Q: What is the starting design, and how does it sit on its target?

A: It is a nanobody against a bacterial HpcH/HpaI aldolase/citrate lyase domain-containing protein. Every structure and outcome here is computed, and none is measured.

Q: For reference, the target sequence is MKINNLEKFLSKTASGKSAAGIVVTSHDAAISELAADCGFDFVWLDMEHSPLTIVDAMHHMTALRGTGCAPFVRVAWNLPYLLKPVLDLAPAAVIVPMVNNACEAEAAVRACRYPADGGERGFAVRRANGYDRDSLDIYLEASRREPLVIVQIEHREAVRNIDEILRVEGLGGICIGPCDLSSSYGKTGRFDDPEVAGAIDRVRERTLEAGILLGGFCAGAFWQNRFMNWKALCTDSGLLASAARRLLQTHLNHAYAQ

The starting nanobody, numbered sequentially along its chain, is QVQLVESGGGLVQPRGSLRLSCAASGFDLRLYEASWYRQAPGKEREMVSTIGRNGKGINYSDSVKGRFTISRDNAKNTVYLHMNSLKPEDTAVYYCNAYNPTKNPWGQGTQVTVSS

Predicted structure:
Amino acid sequence: MKINNLEKFLSKTASGKSAAGIVVTSHDAAISELAADCGFDFVWLDMEHSPLTIVDAMHHMTALRGTGCAPFVRVAWNLPYLLKPVLDLAPAAVIVPMVNNACEAEAAVRACRYPADGGERGFAVRRANGYDRDSLDIYLEASRREPLVIVQIEHREAVRNIDEILRVEGLGGICIGPCDLSSSYGKTGRFDDPEVAGAIDRVRERTLEAGILLGGFCAGAFWQNRFMNWKALCTDSGLLASAARRLLQTHLNHAYAQ
Amino acid sequence: QVQLVESGGGLVQPRGSLRLSCAASGFDLRLYEASWYRQAPGKEREMVSTIGRNGKGINYSDSVKGRFTISRDNAKNTVYLHMNSLKPEDTAVYYCNAYNPTKNPWGQGTQVTVSS
Repeated sequence: MKINNLEKFLSKTASGKSAAGIVVTSHDAAISELAADCGFDFVWLDMEHSPLTIVDAMHHMTALRGTGCAPFVRVAWNLPYLLKPVLDLAPAAVIVPMVNNACEAEAAVRACRYPADGGERGFAVRRANGYDRDSLDIYLEASRREPLVIVQIEHREAVRNIDEILRVEGLGGICIGPCDLSSSYGKTGRFDDPEVAGAIDRVRERTLEAGILLGGFCAGAFWQNRFMNWKALCTDSGLLASAARRLLQTHLNHAYAQ
Repeated sequence: QVQLVESGGGLVQPRGSLRLSCAASGFDLRLYEASWYRQAPGKEREMVSTIGRNGKGINYSDSVKGRFTISRDNAKNTVYLHMNSLKPEDTAVYYCNAYNPTKNPWGQGTQVTVSS
């Protein structure tokens, strides 16, 4: 849909390039406008690990309208009542944390689709249908494939079940959660460990073979030679904190040097 | 090169039958939902039928239910639309579409004309 900039995102990934994004945790919608002006392809509005509310998410999506930068929303859990109000805002994608099997992936897809497409999503005249600007038939056709339903693979059980998860009809993408994934192997943050790297690469290979969009939080050198359809490169807070510490250290070194 | 090519269109008498084919090249159709759409002159493009990657999830528009049958032959990388009991209102250009999140190609279309 035009409102969520998904078409431009998909055009980039279809060209064989990785889409680049930023995780957004600030309530200030100016951060999303800034991300679009910087040339990011998507923002990841994180409602799982931040104080963001539904109203904040709406303001961020409004700031992105017409920019070509796509809004992804990570919900706090795989629950229909957490997804329902987000869907009415017309995000480009939803990211559902901790999906470990096909049944859970199917539940996420059903929550995001209308009954005509085998789903349980309820209809209301809201932002997603342009406040009744679009005829019901035109809107329902556009909604058959949107938002993208992205599920996170962040536990060893999900890795074991990856093939059944990837066979779920209506699944839009896989998001690797590498910190929680490595923790499920008892090796938090050790992505270079052969067991953890092997699990990540198995998920990568199977997802790409299935024609499902592959992405995740991909900061650091581990990801440089690993193709992903989309990569969140940083968090807004992490980028600011890193730059602020570097700036302060430069000042302190100069002021107190010698 | 990713491509869909429709064939089997033409002129047919009312209550006649046609079989449309859509051949995929440059990609594996097994990874895609397949659909037929049509567009009559002066009208918007409308969905006719869809079929899921595994042959399940078959849907038809109300205007064609009971008359049209979608099928796929993944070994031949091809999708079919069997059209029976054709009516003048079925006259349109028929388009093949394949969809997954990574690619969404369209065919160029094939003309179906049902004479009155």

Which residues meet?

A: The binder's E33, Y37, T50, N97 and Y99 meet a target helix bearing E141, R144 and R145. In CDR2, R53 reaches the target's L166 to E169. In CDR3, N100 to T102 lie against the target's G172 and G211 to L213.

Q: In the opening round, is R30N+L31Y+K56Y+N104S tolerated without loss of affinity?

A: No, predicted affinity falls. In CDR1, Y31 extends leucine's contact with target A210 to L166 and R167, while the other changed residues make no lasting contact. The pose shifts, breaking the binder's links from Y37 and N97 to the helix and R53's salt bridge. The starting design remains the parent sequence.

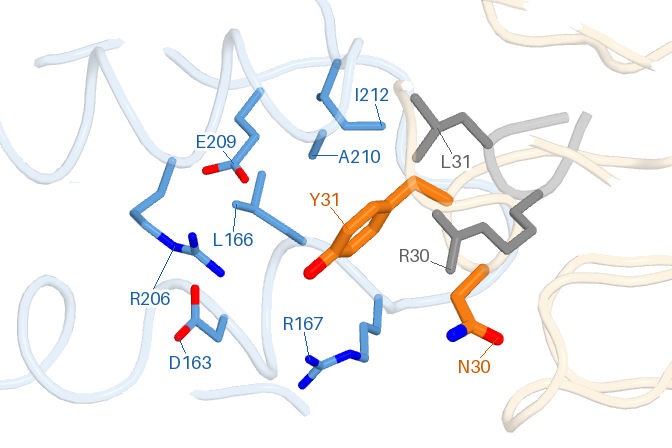
L31Y and R30N near target L166, R167 and A210, with old side chains gray, new ones orange and target residues blue. These views use one predicted model apiece and draw its polar contacts as dashes; the description keeps to bonds found in a majority of the models.

Q: Can S35I be regarded as beneficial?

A: No, it is predicted to be detrimental. This CDR1 serine only grazes target R145, and with isoleucine no reliable pose emerges. A branched, nonpolar group may fit poorly there.

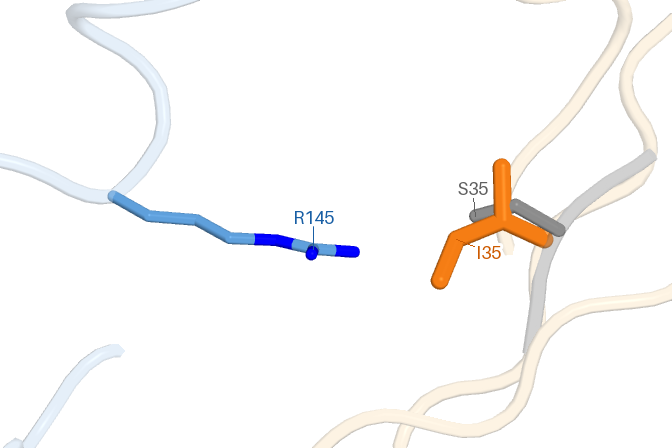
S35I beside target R145.

Q: What is the net effect of G52W?

A: A predicted gain in binding. Glycine in CDR2 hardly reaches target E169, whereas tryptophan rests against it, plausibly helping by covering more surface. The binder's N59 also gains a hydrogen bond to target A116's backbone. This becomes the parent sequence.

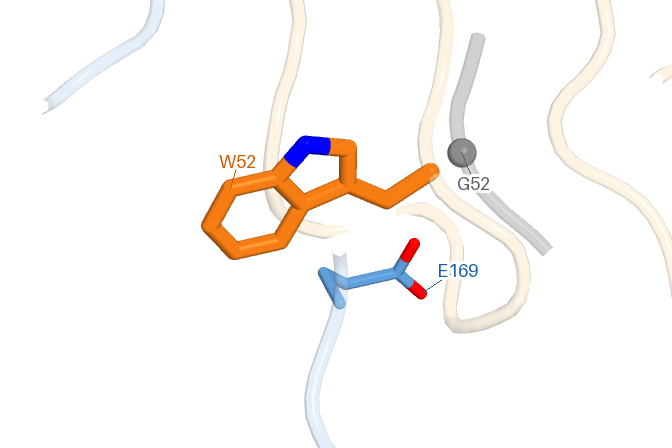
G52W beside target E169.

Q: Is E33T+R53Q+P101V+T102D tolerated?

A: No, predicted affinity drops sharply, with no dependable pose. The changes remove the charges pairing E33 with target R144 and R145, and R53 with E169, and disturb CDR3's packing. None can be blamed individually.

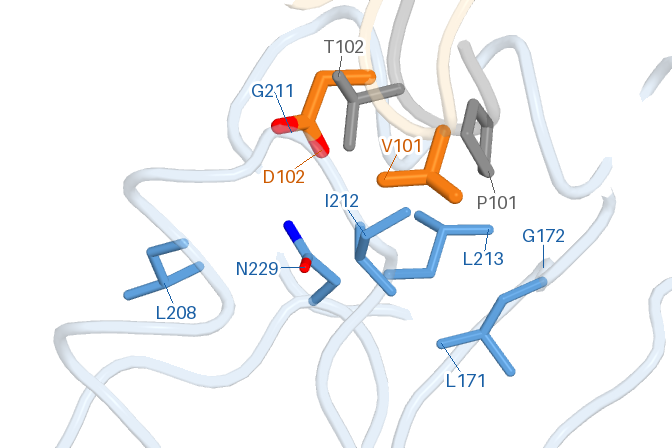
P101V and T102D, overlaid on the parent's pose, near target G172 and G211 to L213.

Q: Does L31W+W52I+R53W+Y99E benefit engagement?

A: No, it is strongly detrimental in the prediction, and no convincing complex forms. Tryptophan cannot reproduce R53's salt bridge, and aromatic contacts with target E169 and R145 are given up too.

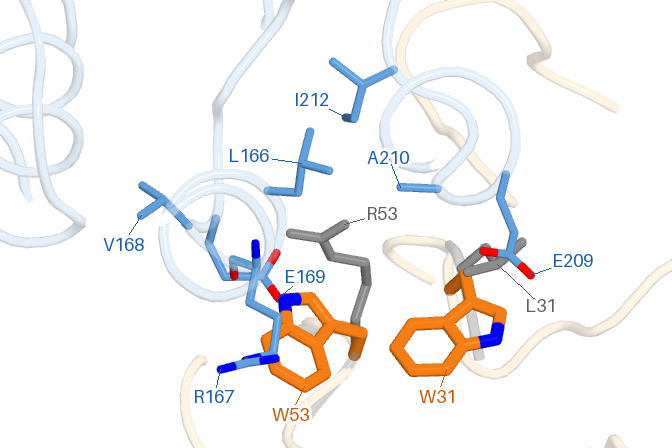
R53W and L31W, overlaid on the parent's pose, near target L166 to E169 and A210.

Q: What is the net effect of L31S+E33A+T50W+R53Y?

A: A large predicted loss, leaving the pose uncertain. The binder's E33 and R53 lose their charges, and a bulky ring replaces the threonine that hydrogen-bonds to target R144.

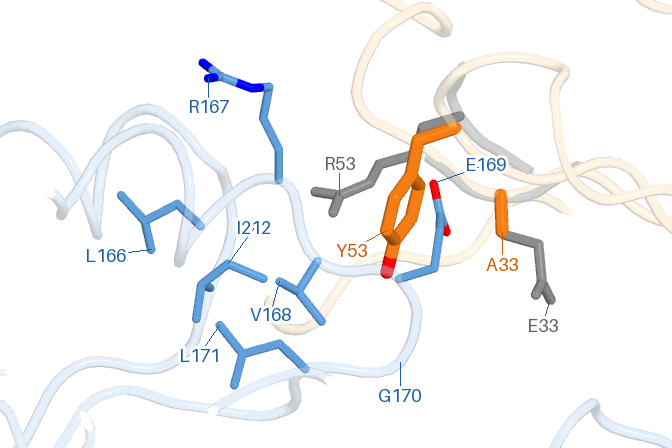
R53Y and E33A, overlaid on the parent's pose, with target L166 to L171.

Q: Is Y99E tolerated alone?

A: No, computed affinity falls steeply and no firm pose remains. Glutamate might seem a natural partner for target R145, but the CDR3 tyrosine packs against that arginine. A flat ring apparently matters more here than opposite charge.

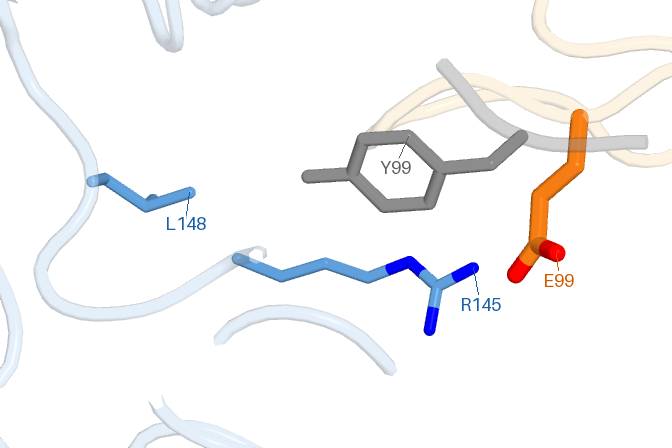
Y99E near target R145 and L148.

Q: Can L31P+E33K+S35E+T102V be regarded as beneficial?

A: No, it is predicted to be very harmful, with no trustworthy pose. Lysine at 33 would face two target arginines, and valine lacks the hydroxyl that lets threonine bond to target G211's backbone. Either could contribute.

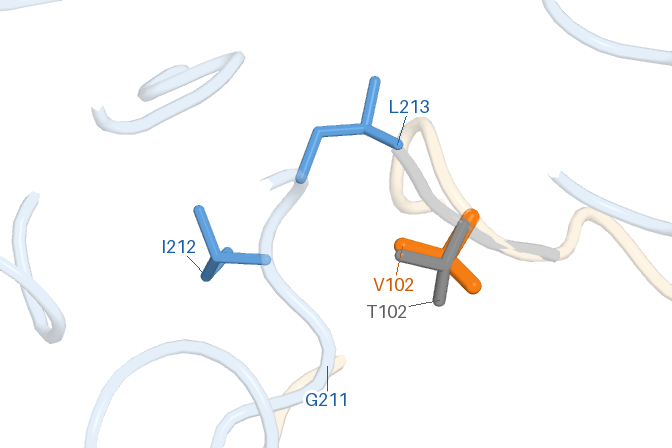
T102V near target G211, I212 and L213.

Q: What is the net effect of R53A+N54Q+N97M+T102I?

A: A large modelled loss, without a settled pose. The parent's R53, N97 and T102 all hydrogen-bond to the target, and their nonpolar replacements offer no equivalent side-chain bonds.

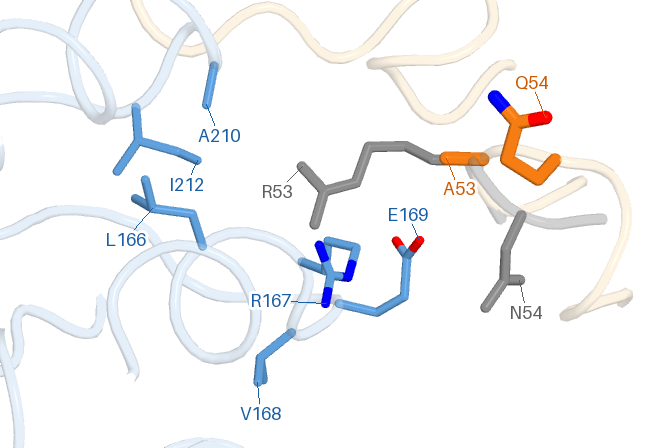
R53A and N54Q, overlaid on the parent's pose, near target L166 to E169.

Q: Is E33I+W52H+R53N+T102P tolerated?

A: No, predicted affinity is far lower and the placement is unresolved. The charges behind the salt bridges to target R144, R145 and E169 disappear, while proline may distort CDR3.

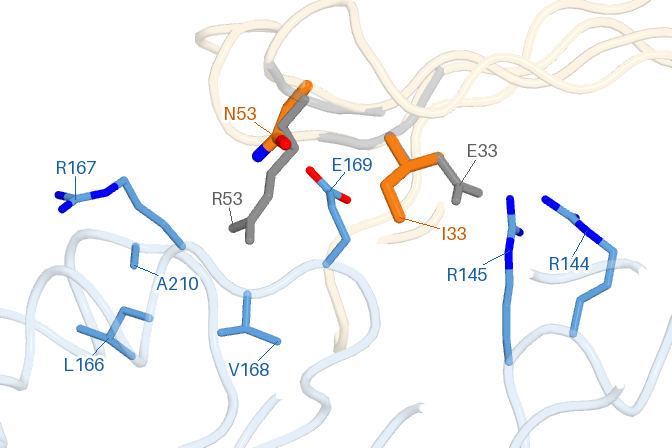
R53N and E33I, overlaid on the parent's pose, near target R144, R145 and E169.

Q: Is Y99W beneficial?

A: No, it is predicted to be inconsequential, so the parent stays. Tryptophan lies against target R145 as tyrosine does, although the binder's Y37 loses some helix contacts. Either ring seems to serve where glutamate does not.

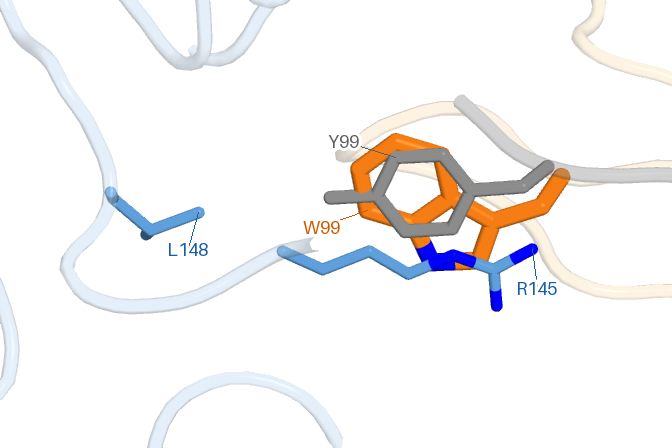
Y99W near target R145 and L148.

Q: What is the net effect of R53K+N54F+N100W+P101S?

A: A large predicted loss, with no credible pose. Lysine keeps the charge at 53, but large rings replace asparagines beside target E169 and G211, and proline's packing on G172, I212 and L213 is sacrificed. The cause cannot be isolated.

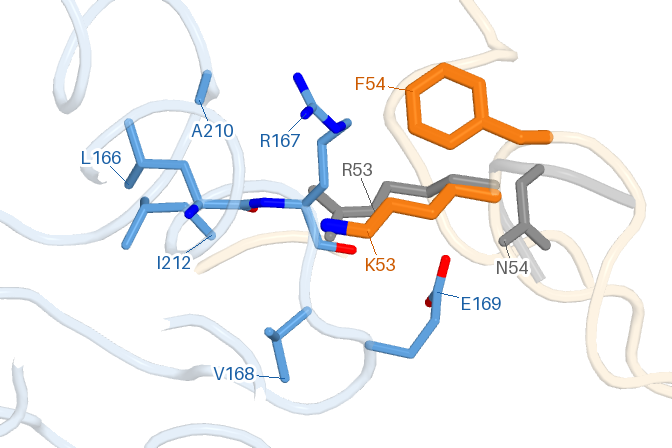
R53K and N54F, overlaid on the parent's pose, near target L166 to E169.

Q: Is L31N+N59K+Y99W+T102Q tolerated?

A: Yes, and predicted affinity even improves. N31 keeps the contact with target A210 and adds a hydrogen bond to E209's backbone. K59 trades a backbone bond for a salt bridge with target D117. Q102 bonds to target N229 and I212's backbone instead of G211's. Since Y99W alone is neutral, these polar contacts are the likelier explanation. All four changes enter the parent sequence.

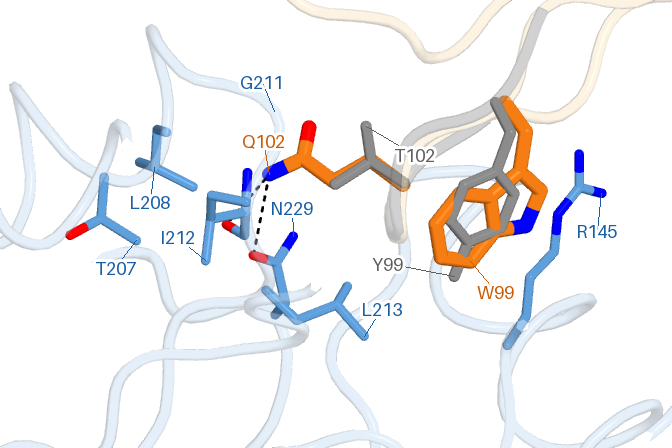
T102Q and Y99W near target R145, G211, I212 and N229.

Q: Can W52Y+K59R+N97H+P101T be regarded as beneficial?

A: No, it is predicted to be detrimental. Y52 still packs on target E169. R59 adds a salt bridge to target E141 but approaches the like-charged R144, and H97 loses a faint touch on R145. T101 gains backbone hydrogen bonds but leaves target I212. The contacts give no clear explanation.

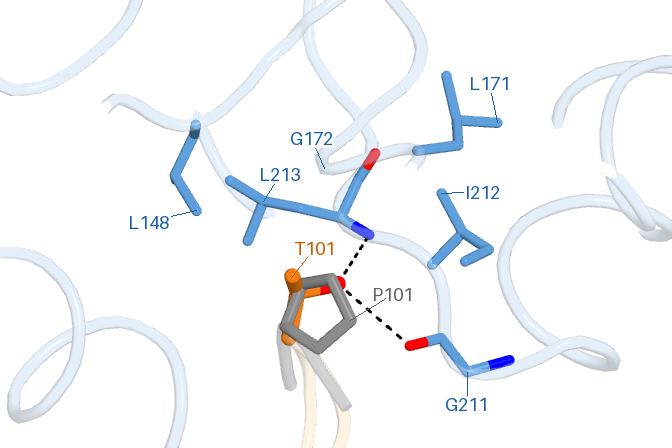
P101T near target G172 and G211 to L213.

Q: What is the net effect of T50S+W52G+R53K+G57V?

A: A predicted gain, making this the parent sequence. S50, like threonine, only brushes target R144. G52 surrenders the ring's packing, and K53 loses the E169 salt bridge while keeping a bond to target L166's backbone. However, V57, where glycine made no steady contact, packs on target D117 and G118. The binder's backbone at 55 and 57 now bonds to E169, and K56 pairs with target E106. CDR2 seems to settle differently, though no single change earns the credit.

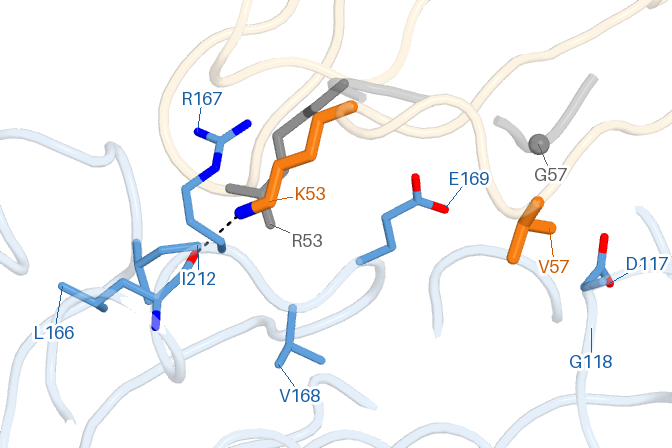
R53K and G57V near target D117, G118 and L166 to E169.

Q: Which design is best overall?

A: This last one, predicted to bind far better than the start, with a confidently modelled interface. It carries L31N+T50S+R53K+G57V+N59K+Y99W+T102Q, and its sequence is QVQLVESGGGLVQPRGSLRLSCAASGFDLRNYEASWYRQAPGKEREMVSSIGKNGKVIKYSDSVKGRFTISRDNAKNTVYLHMNSLKPEDTAVYYCNAWNPQKNPWGQGTQVTVSS

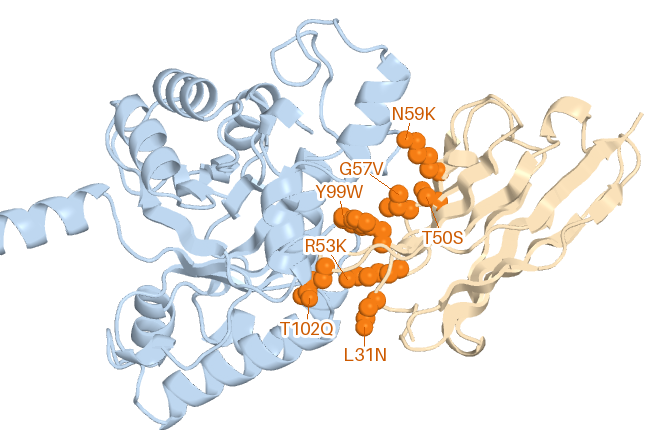
The final complex, with the target pale blue, the binder pale orange and side chains differing from the start as orange spheres.

Q: What does this target want from a binder?

A: At the target's R144 and R145, the predictions favor glutamate at binder position 33 and an aromatic ring at 99, supported by hydrogen bonds from Y37 and N97. In CDR2 they favor a basic residue at 53, backbone bonds to target E169, valine at 57, and lysines at 56 and 59 facing target E106 and D117. Tryptophan at 52 helps in one setting but is dispensable in another. Around target A210 to L213, they favor asparagine at 31, proline at 101 and glutamine at 102.

They disfavor isoleucine at 35 and glutamate at 99, each tested alone. Replacing E33 or removing the charge at 53 also looks risky, though that evidence comes only from combined changes.